The starting design is a helical minibinder of 78 residues, and it has no reliably predicted position on its target, the GrdX protein of Jonquetella anthropi. All structures and effects described here come from computer modelling, and none has been measured.

Target sequence: MAIQYVLVTNNPKIECPAGDNVRLQFVNDCSNKVLIAGRDLLHKGWHLMNHPLYGNFRPYQQPFRTLLLREGRSGEAFDEYGLNLLENALDVYANCGRPHVTPQNCFPRFLDDYQTIDRELMQETFIKCGFHR

Starting binder sequence: SSEADKLAKKAIAELEKSIGEIKSEKEALEKIDYRHKIKDELLKLQKKFPGSKEVYKAIILARSLILKALQPFLDLQQ

This is the structural model for those sequences.
């Protein structure tokens, strides 16, 4: 039985890996709403496969974020580590003291750069989870 | 290394030098087009050598460097 995945993202350029065991959950909102959606999935028994604050940017200056989550198996323990990562990320967004960069307020010239970087950073996670490009 | 690898490394070095010279918001903004031209040359180089992993990596790095050079000024847009 194939392991099931969900790809949660607000990045319109993210490419869902080939296969029938991964579905796309698009969040038409700012990047912290992607983190909230990921946290909700953890509470439904899903497990986080990548760090929510990946990349070398200030967290609140990332208008696009992508999470890969794996469905938990029967009897598998709750992903406490994943929850700690997501709660920390949400705290950074909430406590930064500055407005977040969003897809709507981002300087249009850099939109493609942000979207492309987010997509490419996810490739390592896809490979680690056994997906091929 | 190949000609493509040498050109990619040169482009990154030029970009890093431009970023390292920034001492003010005015200086950061003055060279935006120059830094994007360096990235555009890498994109042209990728078309010429589409199998080059070093050119591909350089393009991703260039996009990241351009954005990081502007991070303080993106806050001002908010």
């Amino acid at each position: 039985m194939a392991i099931q995945y969900v790809l949660v993202t607000n990045n319109p350029k993210i490419e869902c890996p080939a296969g029938d065991n991964v579905r796309l959950q698009f969040v038409n909102d700012c990047s912290n709403k992607v983190l909230i959606a990921g946290r909700d999935l953890l509470h439904k028994g899903w497990h986080l496969m990548n760090h929510p604050l990946y990349g070398n940017f200030r967290p609140y200056q990332q208008p696009f974020r992508t999470l890969l989550l794996r469905e938990g198996r029967s009897g598998e323990a709750f992903d406490e580590y994943g929850l700690n990562l997501l709660e920390n990320a949400l705290d950074v967004y909430a406590n930064c003291g500055r407005p977040h960069v969003t897809p709507q307020n981002c300087f249009p010239r850099f939109l493609d750069d942000y979207q492309t970087i987010d997509r490419e950073l996810m490739q390592e996670t896809f490979i680690k989870c056994g997906f091929h490009r | 290394s190949s000609e493509a690898d040498k050109l990619a490394k040169k482009a990154i070095a030029e970009l890093e030098k431009s970023i390292g010279e920034i001492k003010s918001e005015k200086e950061a903004l003055e060279k935006i087009d120059y830094r994007h031209k360096i990235k555009d040359e890498l994109l042209k180089l990728q078309k010429k050598f589409p199998g080059s992993k070093e050119v591909y990596k350089a393009i991703i790095l260039a996009r990241s460097l351009i954005l990081k050079a502007l991070q303080p000024f993106l806050d001002l847009q908010q």

Mutations are always in the binder, and each variant is compared with the incumbent, the best design so far.

The first variant, Gln78Arg, changes the binder's terminal residue, which has no defined contacts. Predicted binding is essentially unchanged. The arginine finds no lasting partner on the target, and the mutation is dropped.

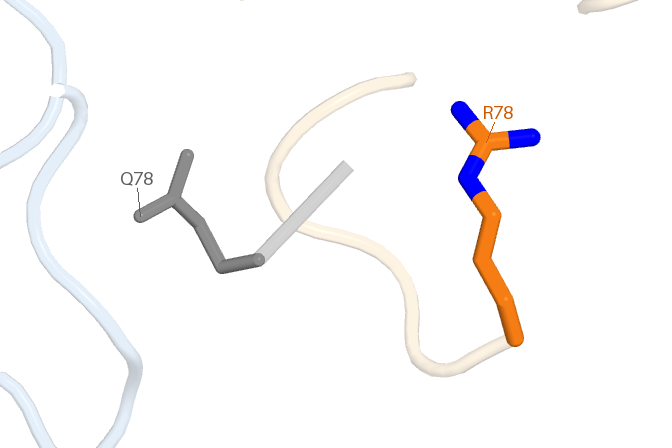
Gln78Arg with the old binder laid onto the new pose, in a scheme of gray for the old side chain, orange for the new and blue for target residues, none of which is near enough to appear here. Throughout, dashed lines are the polar contacts of just the one model drawn; a bond that most other predictions lack is treated as absent in the text.

Gln71Phe puts an aromatic ring on helix 3 of the still unplaced binder. Predicted affinity stays about level. The ring lies against target Phe57 and Gln61, but this contact is apparently not enough, and Gln71 stays.

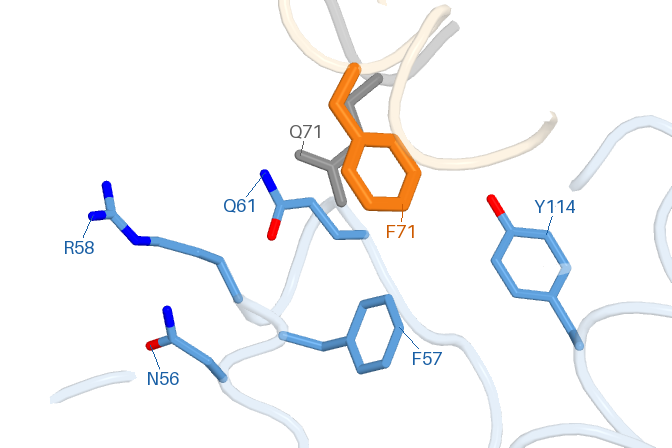
Gln71Phe, with target Asn56, Phe57, Arg58, Gln61 and Tyr114.

Leu67Tyr enlarges another helix 3 residue with no established partners. Predicted binding is weaker. The binder still lacks a dependable pose, so contacts cannot explain the loss, and the leucine is kept.

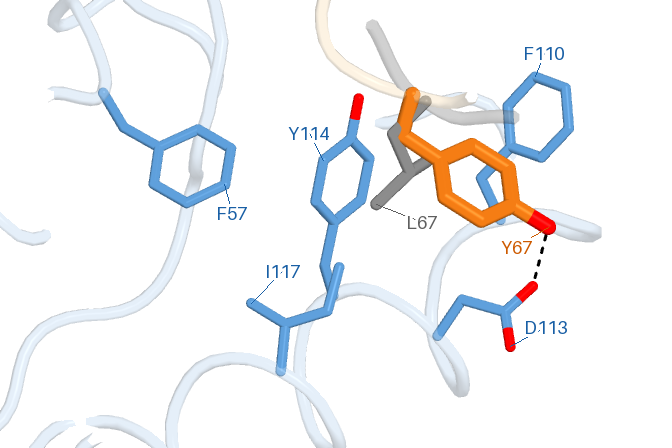
Leu67Tyr, with target Phe57, Phe110, Asp113, Tyr114 and Ile117.

Leu74Met gives helix 3 a more flexible hydrophobic side chain, again where no contacts are defined. Predicted binding hardly moves. Placement remains uncertain, and the starting design is still the incumbent.

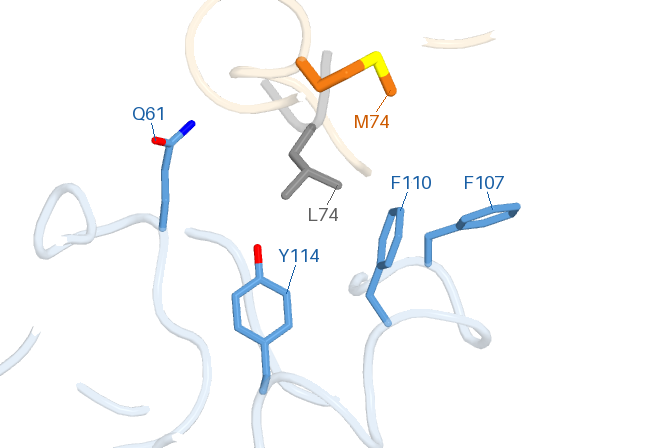
Leu74Met, with target Gln61, Phe107, Phe110 and Tyr114.

His36Phe/Ile60Val alters helices 2 and 3 respectively, at positions with no settled contacts. Predicted binding is improved, and this variant becomes the incumbent. Phe36 rests on target Arg109 and Phe110, and Val60 on target Glu120. A phenyl ring suits both an aromatic neighbor and the flat face of an arginine, although the effects of the two mutations cannot be separated.

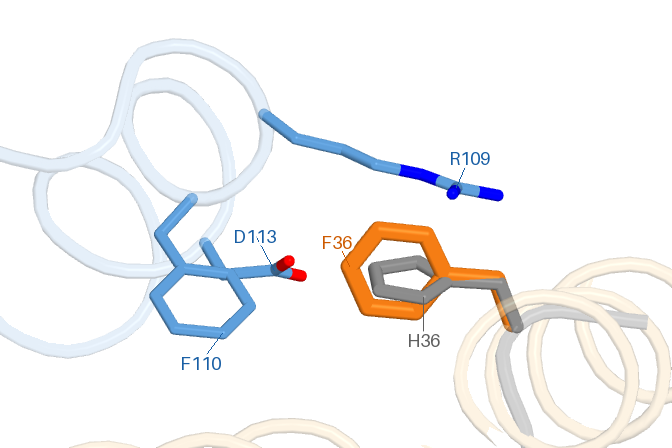
His36Phe, with target Arg109, Phe110 and Asp113.

Val60His/Arg63Gln/Leu67Glu changes a stripe along helix 3. In the incumbent, Val60 touches target Glu120, Arg63 forms salt bridges with target Asp112 and Asp113, and Leu67 nestles among target Phe110, Asp113, Tyr114 and Ile117. Predicted affinity decreases sharply, and the variant is rejected. No reliable pose survives. Removing a positive charge beside two aspartates and putting a negative one into a largely hydrophobic patch are both plausible causes.

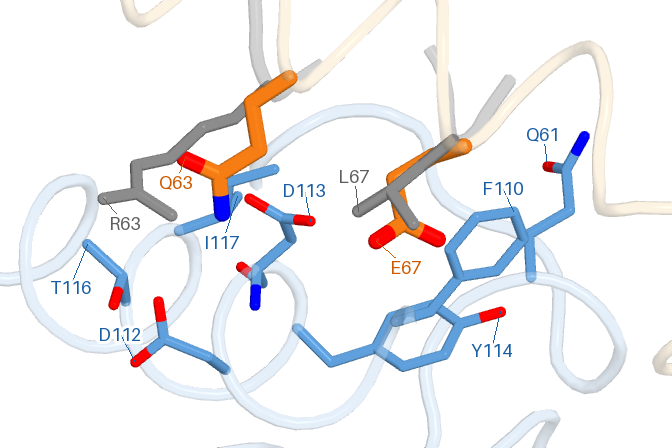
Arg63Gln and Leu67Glu, with the variant laid onto the earlier design's pose near target Phe110, Asp112, Asp113, Tyr114 and Ile117.

Leu67Ile/Leu74Glu revisits that patch and also replaces the helix 3 leucine lying against target Phe107 and Phe110. Predicted binding is about the same, so the incumbent stands. Ile67 keeps most of the leucine's partners but loses Ile117, while Glu74 only grazes target Tyr60 and Arg98. A new hydrogen bond from the backbone of binder Gln71 to target Arg98 may offset the lost packing.

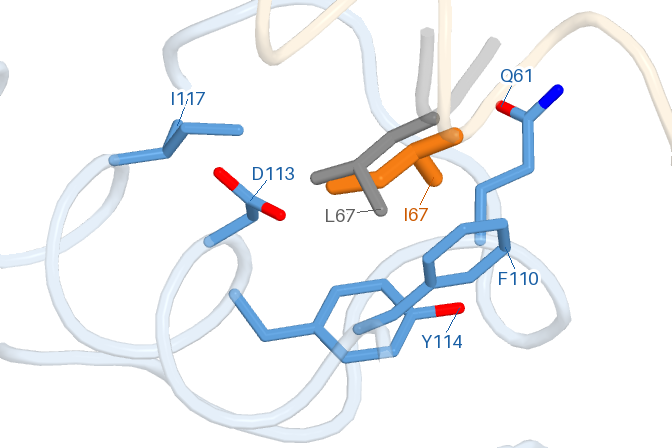
Leu67Ile, with target Gln61, Phe110, Asp113, Tyr114 and Ile117.

Arg35Tyr/Val60Ile/Ile66Val replaces a helix 2 arginine that has no steady partner, restores the original residue beside target Glu120, and shortens a helix 3 side chain that just brushes target Phe110. Predicted binding is much stronger, and all three mutations are carried forward. Tyr35 packs against target Phe110 and Asp113 and hydrogen bonds to the aspartate. Ile60 reaches target Ile117 as well as Glu120, and Val66 settles onto Phe110. Binder Lys68 also engages target Gln61. A closer overall fit probably explains the gain, which this variant cannot assign to one mutation.

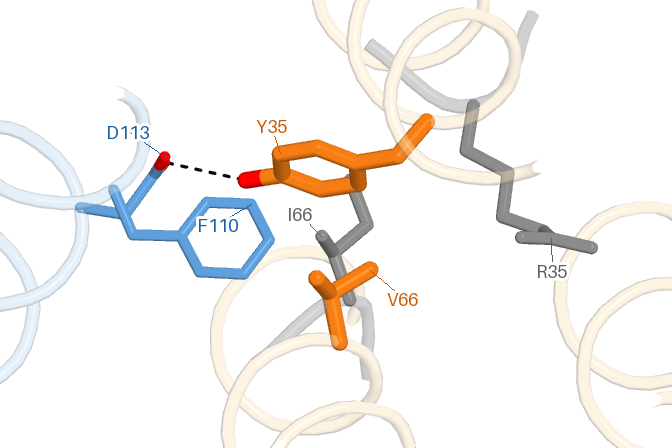
Arg35Tyr and Ile66Val, with target Phe110 and Asp113.

Tyr35Phe removes only the hydroxyl that bonds to target Asp113. The change is computed to be unfavorable, and the tyrosine stays. Phe35 holds no steady contact at all, which suggests that the hydrogen bond also keeps the ring in place against target Phe110.

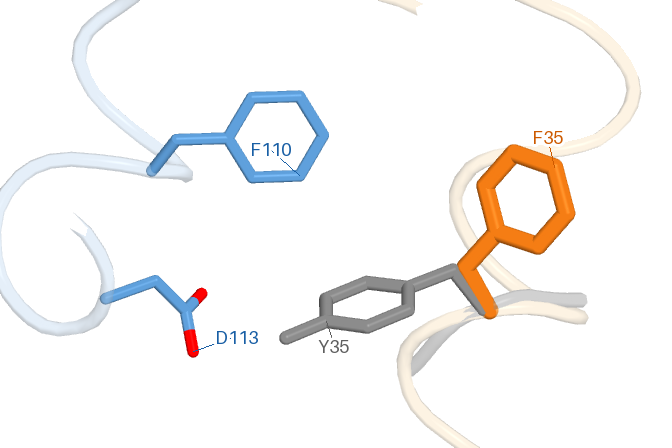
Tyr35Phe, with target Phe110 and Asp113.

Ile32Leu/Phe36Asp changes two helix 2 residues that both touch target Arg109 and Phe110, with Ile32 also reaching Phe107. Predicted binding is reduced, and the pair is discarded. Asp36 forms a salt bridge with Arg109 but leaves Phe110, Leu32 loses Phe107, and binder Tyr35 loses its contacts. The new charge pair seemingly cannot make up for these losses.

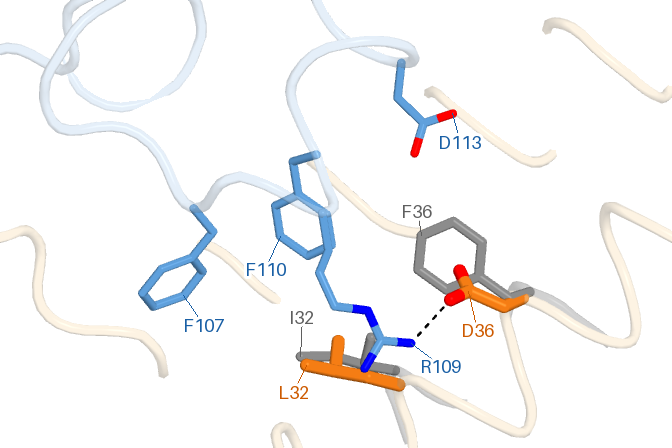
Ile32Leu and Phe36Asp, with target Phe107, Arg109, Phe110 and Asp113.

Phe36Leu swaps the ring on target Arg109 and Phe110 for an aliphatic side chain. Predicted affinity decreases, so Phe36 is retained. Leucine makes only glancing contact with Arg109, suggesting that hydrophobicity alone is not sufficient here.

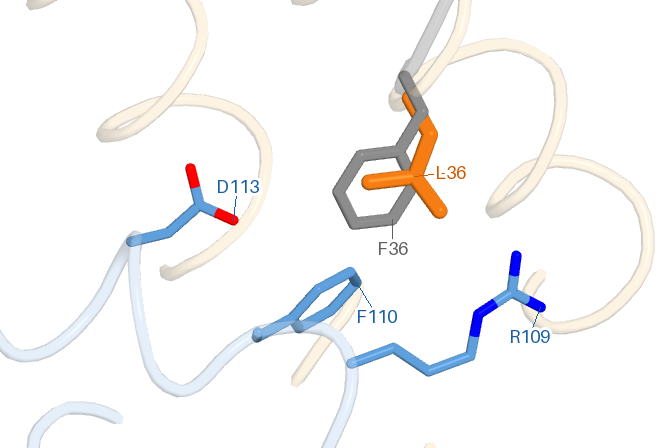
Phe36Leu, with target Arg109, Phe110 and Asp113.

Leu67Ile, now on its own, shifts the branch point of a side chain touching target Phe110, Asp113 and Tyr114. Predicted binding is effectively unchanged, and the incumbent keeps its leucine. Isoleucine holds those partners and adds target Phe57 and Gln61. The patch appears to accept either isomer, and extra contacts need not bring a gain.

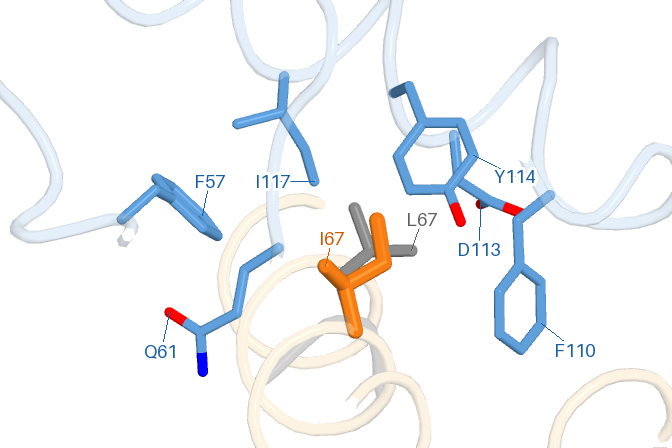
Leu67Ile, with target Phe57, Gln61, Phe110, Asp113, Tyr114 and Ile117.

Pro72Val replaces a helix 3 proline that scarcely touches target Arg98. Predicted affinity increases greatly, making this the new incumbent. Val72 has no steady target contact, but the pose shifts. Binder Lys39 now packs on target Asp113, Arg63 on target Ile117, and Lys68 hydrogen bonds to the backbone of target Asn56, while binder Ile32 and Tyr35 give up some packing. Proline lacks the amide hydrogen needed for helical hydrogen bonding, so replacing it may let the helix seat better.

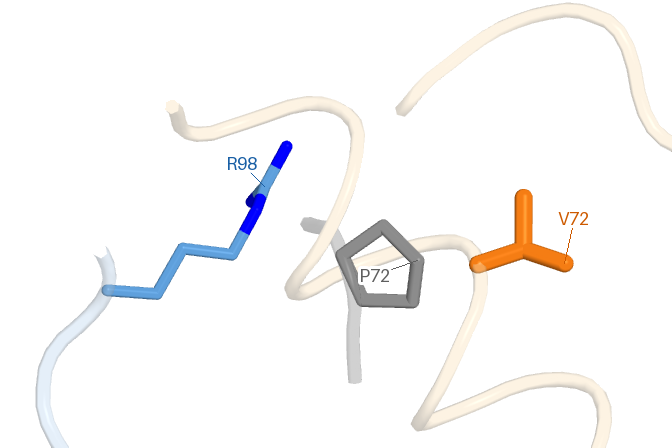
Pro72Val, with target Arg98.

Phe36Trp/Leu70Val enlarges the ring on target Arg109 and Phe110 and trims a helix 3 leucine that touches target Phe107, Phe110 and Tyr114. Predicted binding stays much the same, and neither mutation is adopted. Trp36 keeps both partners, whereas Val70 keeps only Phe110. Binder Phe73 picks up Phe107, perhaps compensating.

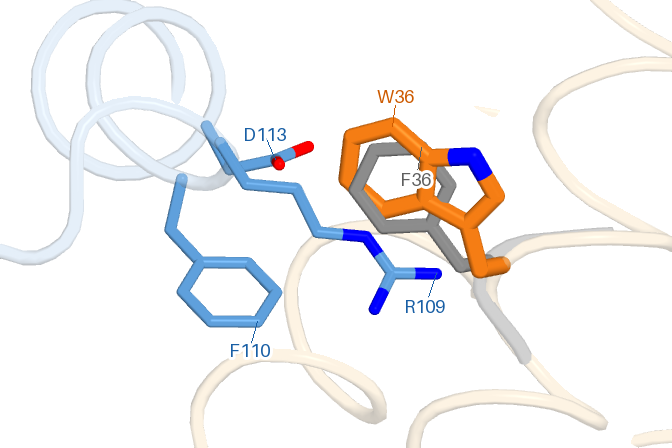
Phe36Trp, with target Arg109, Phe110 and Asp113.

Lys39Leu removes the charge from a helix 2 residue that packs on target Asp113 and forms a salt bridge with it. This is computed to be strongly unfavorable, and the lysine stays. Leu39 finds no steady partner and the pose changes. Binder Phe36 moves from target Arg109 and Phe110 to Asp113 and Thr116, and binder Tyr56 loses its hydrogen bond to target Glu120. The salt bridge probably helps hold the helices in register.

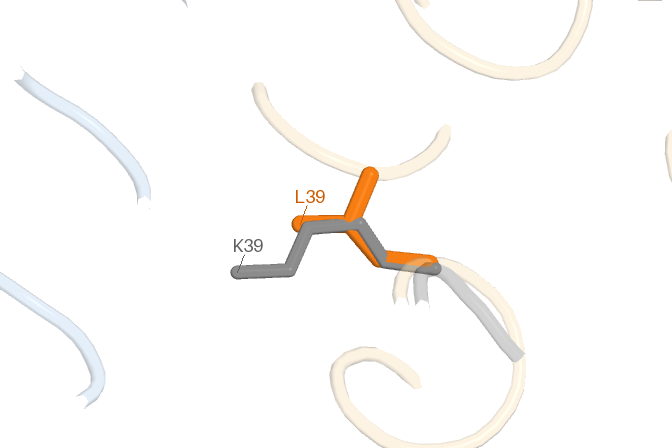
Lys39Leu with the old binder laid onto the new pose, where no target residue is close enough to be drawn.

Ile60Arg/Leu67Val/Gln78Ile changes the residue on target Glu120, the leucine among target Phe57, Asp113, Tyr114 and Ile117, and the terminus that skims target Arg98. Predicted binding is far weaker, and the incumbent is kept. Arg60 gains a salt bridge to Glu120, Val67 loses Asp113, and Ile78 has no lasting contact. Valine may underfill its patch, but these modest contact changes do not clearly explain so large a loss.

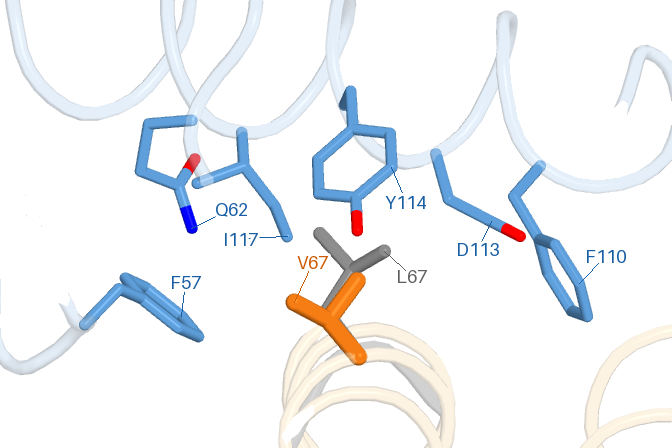
Leu67Val, with target Phe57, Phe110, Asp113, Tyr114 and Ile117.

Phe36Ser puts a small polar side chain in place of the ring on target Arg109 and Phe110. Predicted affinity is roughly unchanged, and the mutation is not taken up. Ser36 hydrogen bonds to Arg109, which may replace the ring's contribution. Leucine and aspartate appeared on an earlier incumbent, so the comparison with them is imperfect.

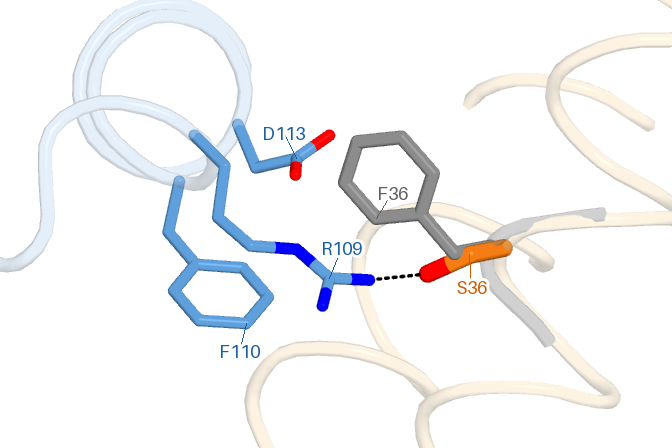
Phe36Ser, with target Arg109, Phe110 and Asp113.

The best design overall is the incumbent, Arg35Tyr/His36Phe/Ile66Val/Pro72Val relative to the start. It has a confidently modelled interface and far stronger predicted binding.

Final binder sequence: SSEADKLAKKAIAELEKSIGEIKSEKEALEKIDYYFKIKDELLKLQKKFPGSKEVYKAIILARSLVLKALQVFLDLQQ

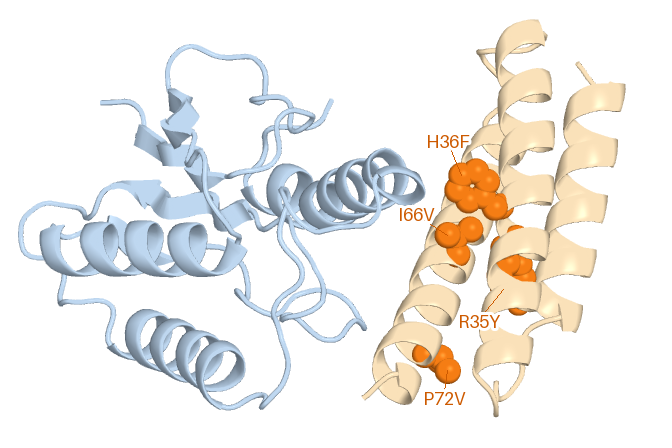
The final complex, with the target pale blue, the binder pale orange and the side chains that differ from the start as orange spheres.

The predictions favor a binder that combines hydrophobic packing with well-placed charges. Medium-sized aliphatic side chains at binder positions 32, 66, 67 and 70 cover the target patch formed by Phe57, Phe107, Phe110, Tyr114 and Ile117, and either leucine or isoleucine serves at 67. Positive residues face the neighboring acids: Lys39 pairs with target Asp113, and Arg63 with Asp112 and Asp113. Binder Tyr56 and Ile60 meet target Glu120. Binder Asp33 pairs with target Arg109 and Asp75 with target Arg58 and Arg98, though neither aspartate is varied, while binder Lys68 and Gln71 bond to the backbone of the nearby target loop.

Position 36 accepts an aromatic ring or a serine that bonds to target Arg109, but leucine fares worse in the predictions. Tyrosine is preferred to phenylalanine at 35 where they are compared, although it has no steady contact in the final pose. The clearest things to avoid are proline at 72 and loss of the lysine at 39. Tyrosine at 67 is also disfavored, and glutamate and valine there are suspect, though seen only alongside other mutations. New salt bridges at 36 and 60 do not rescue the variants that carry them, so an added charge pair is no assurance of stronger predicted binding.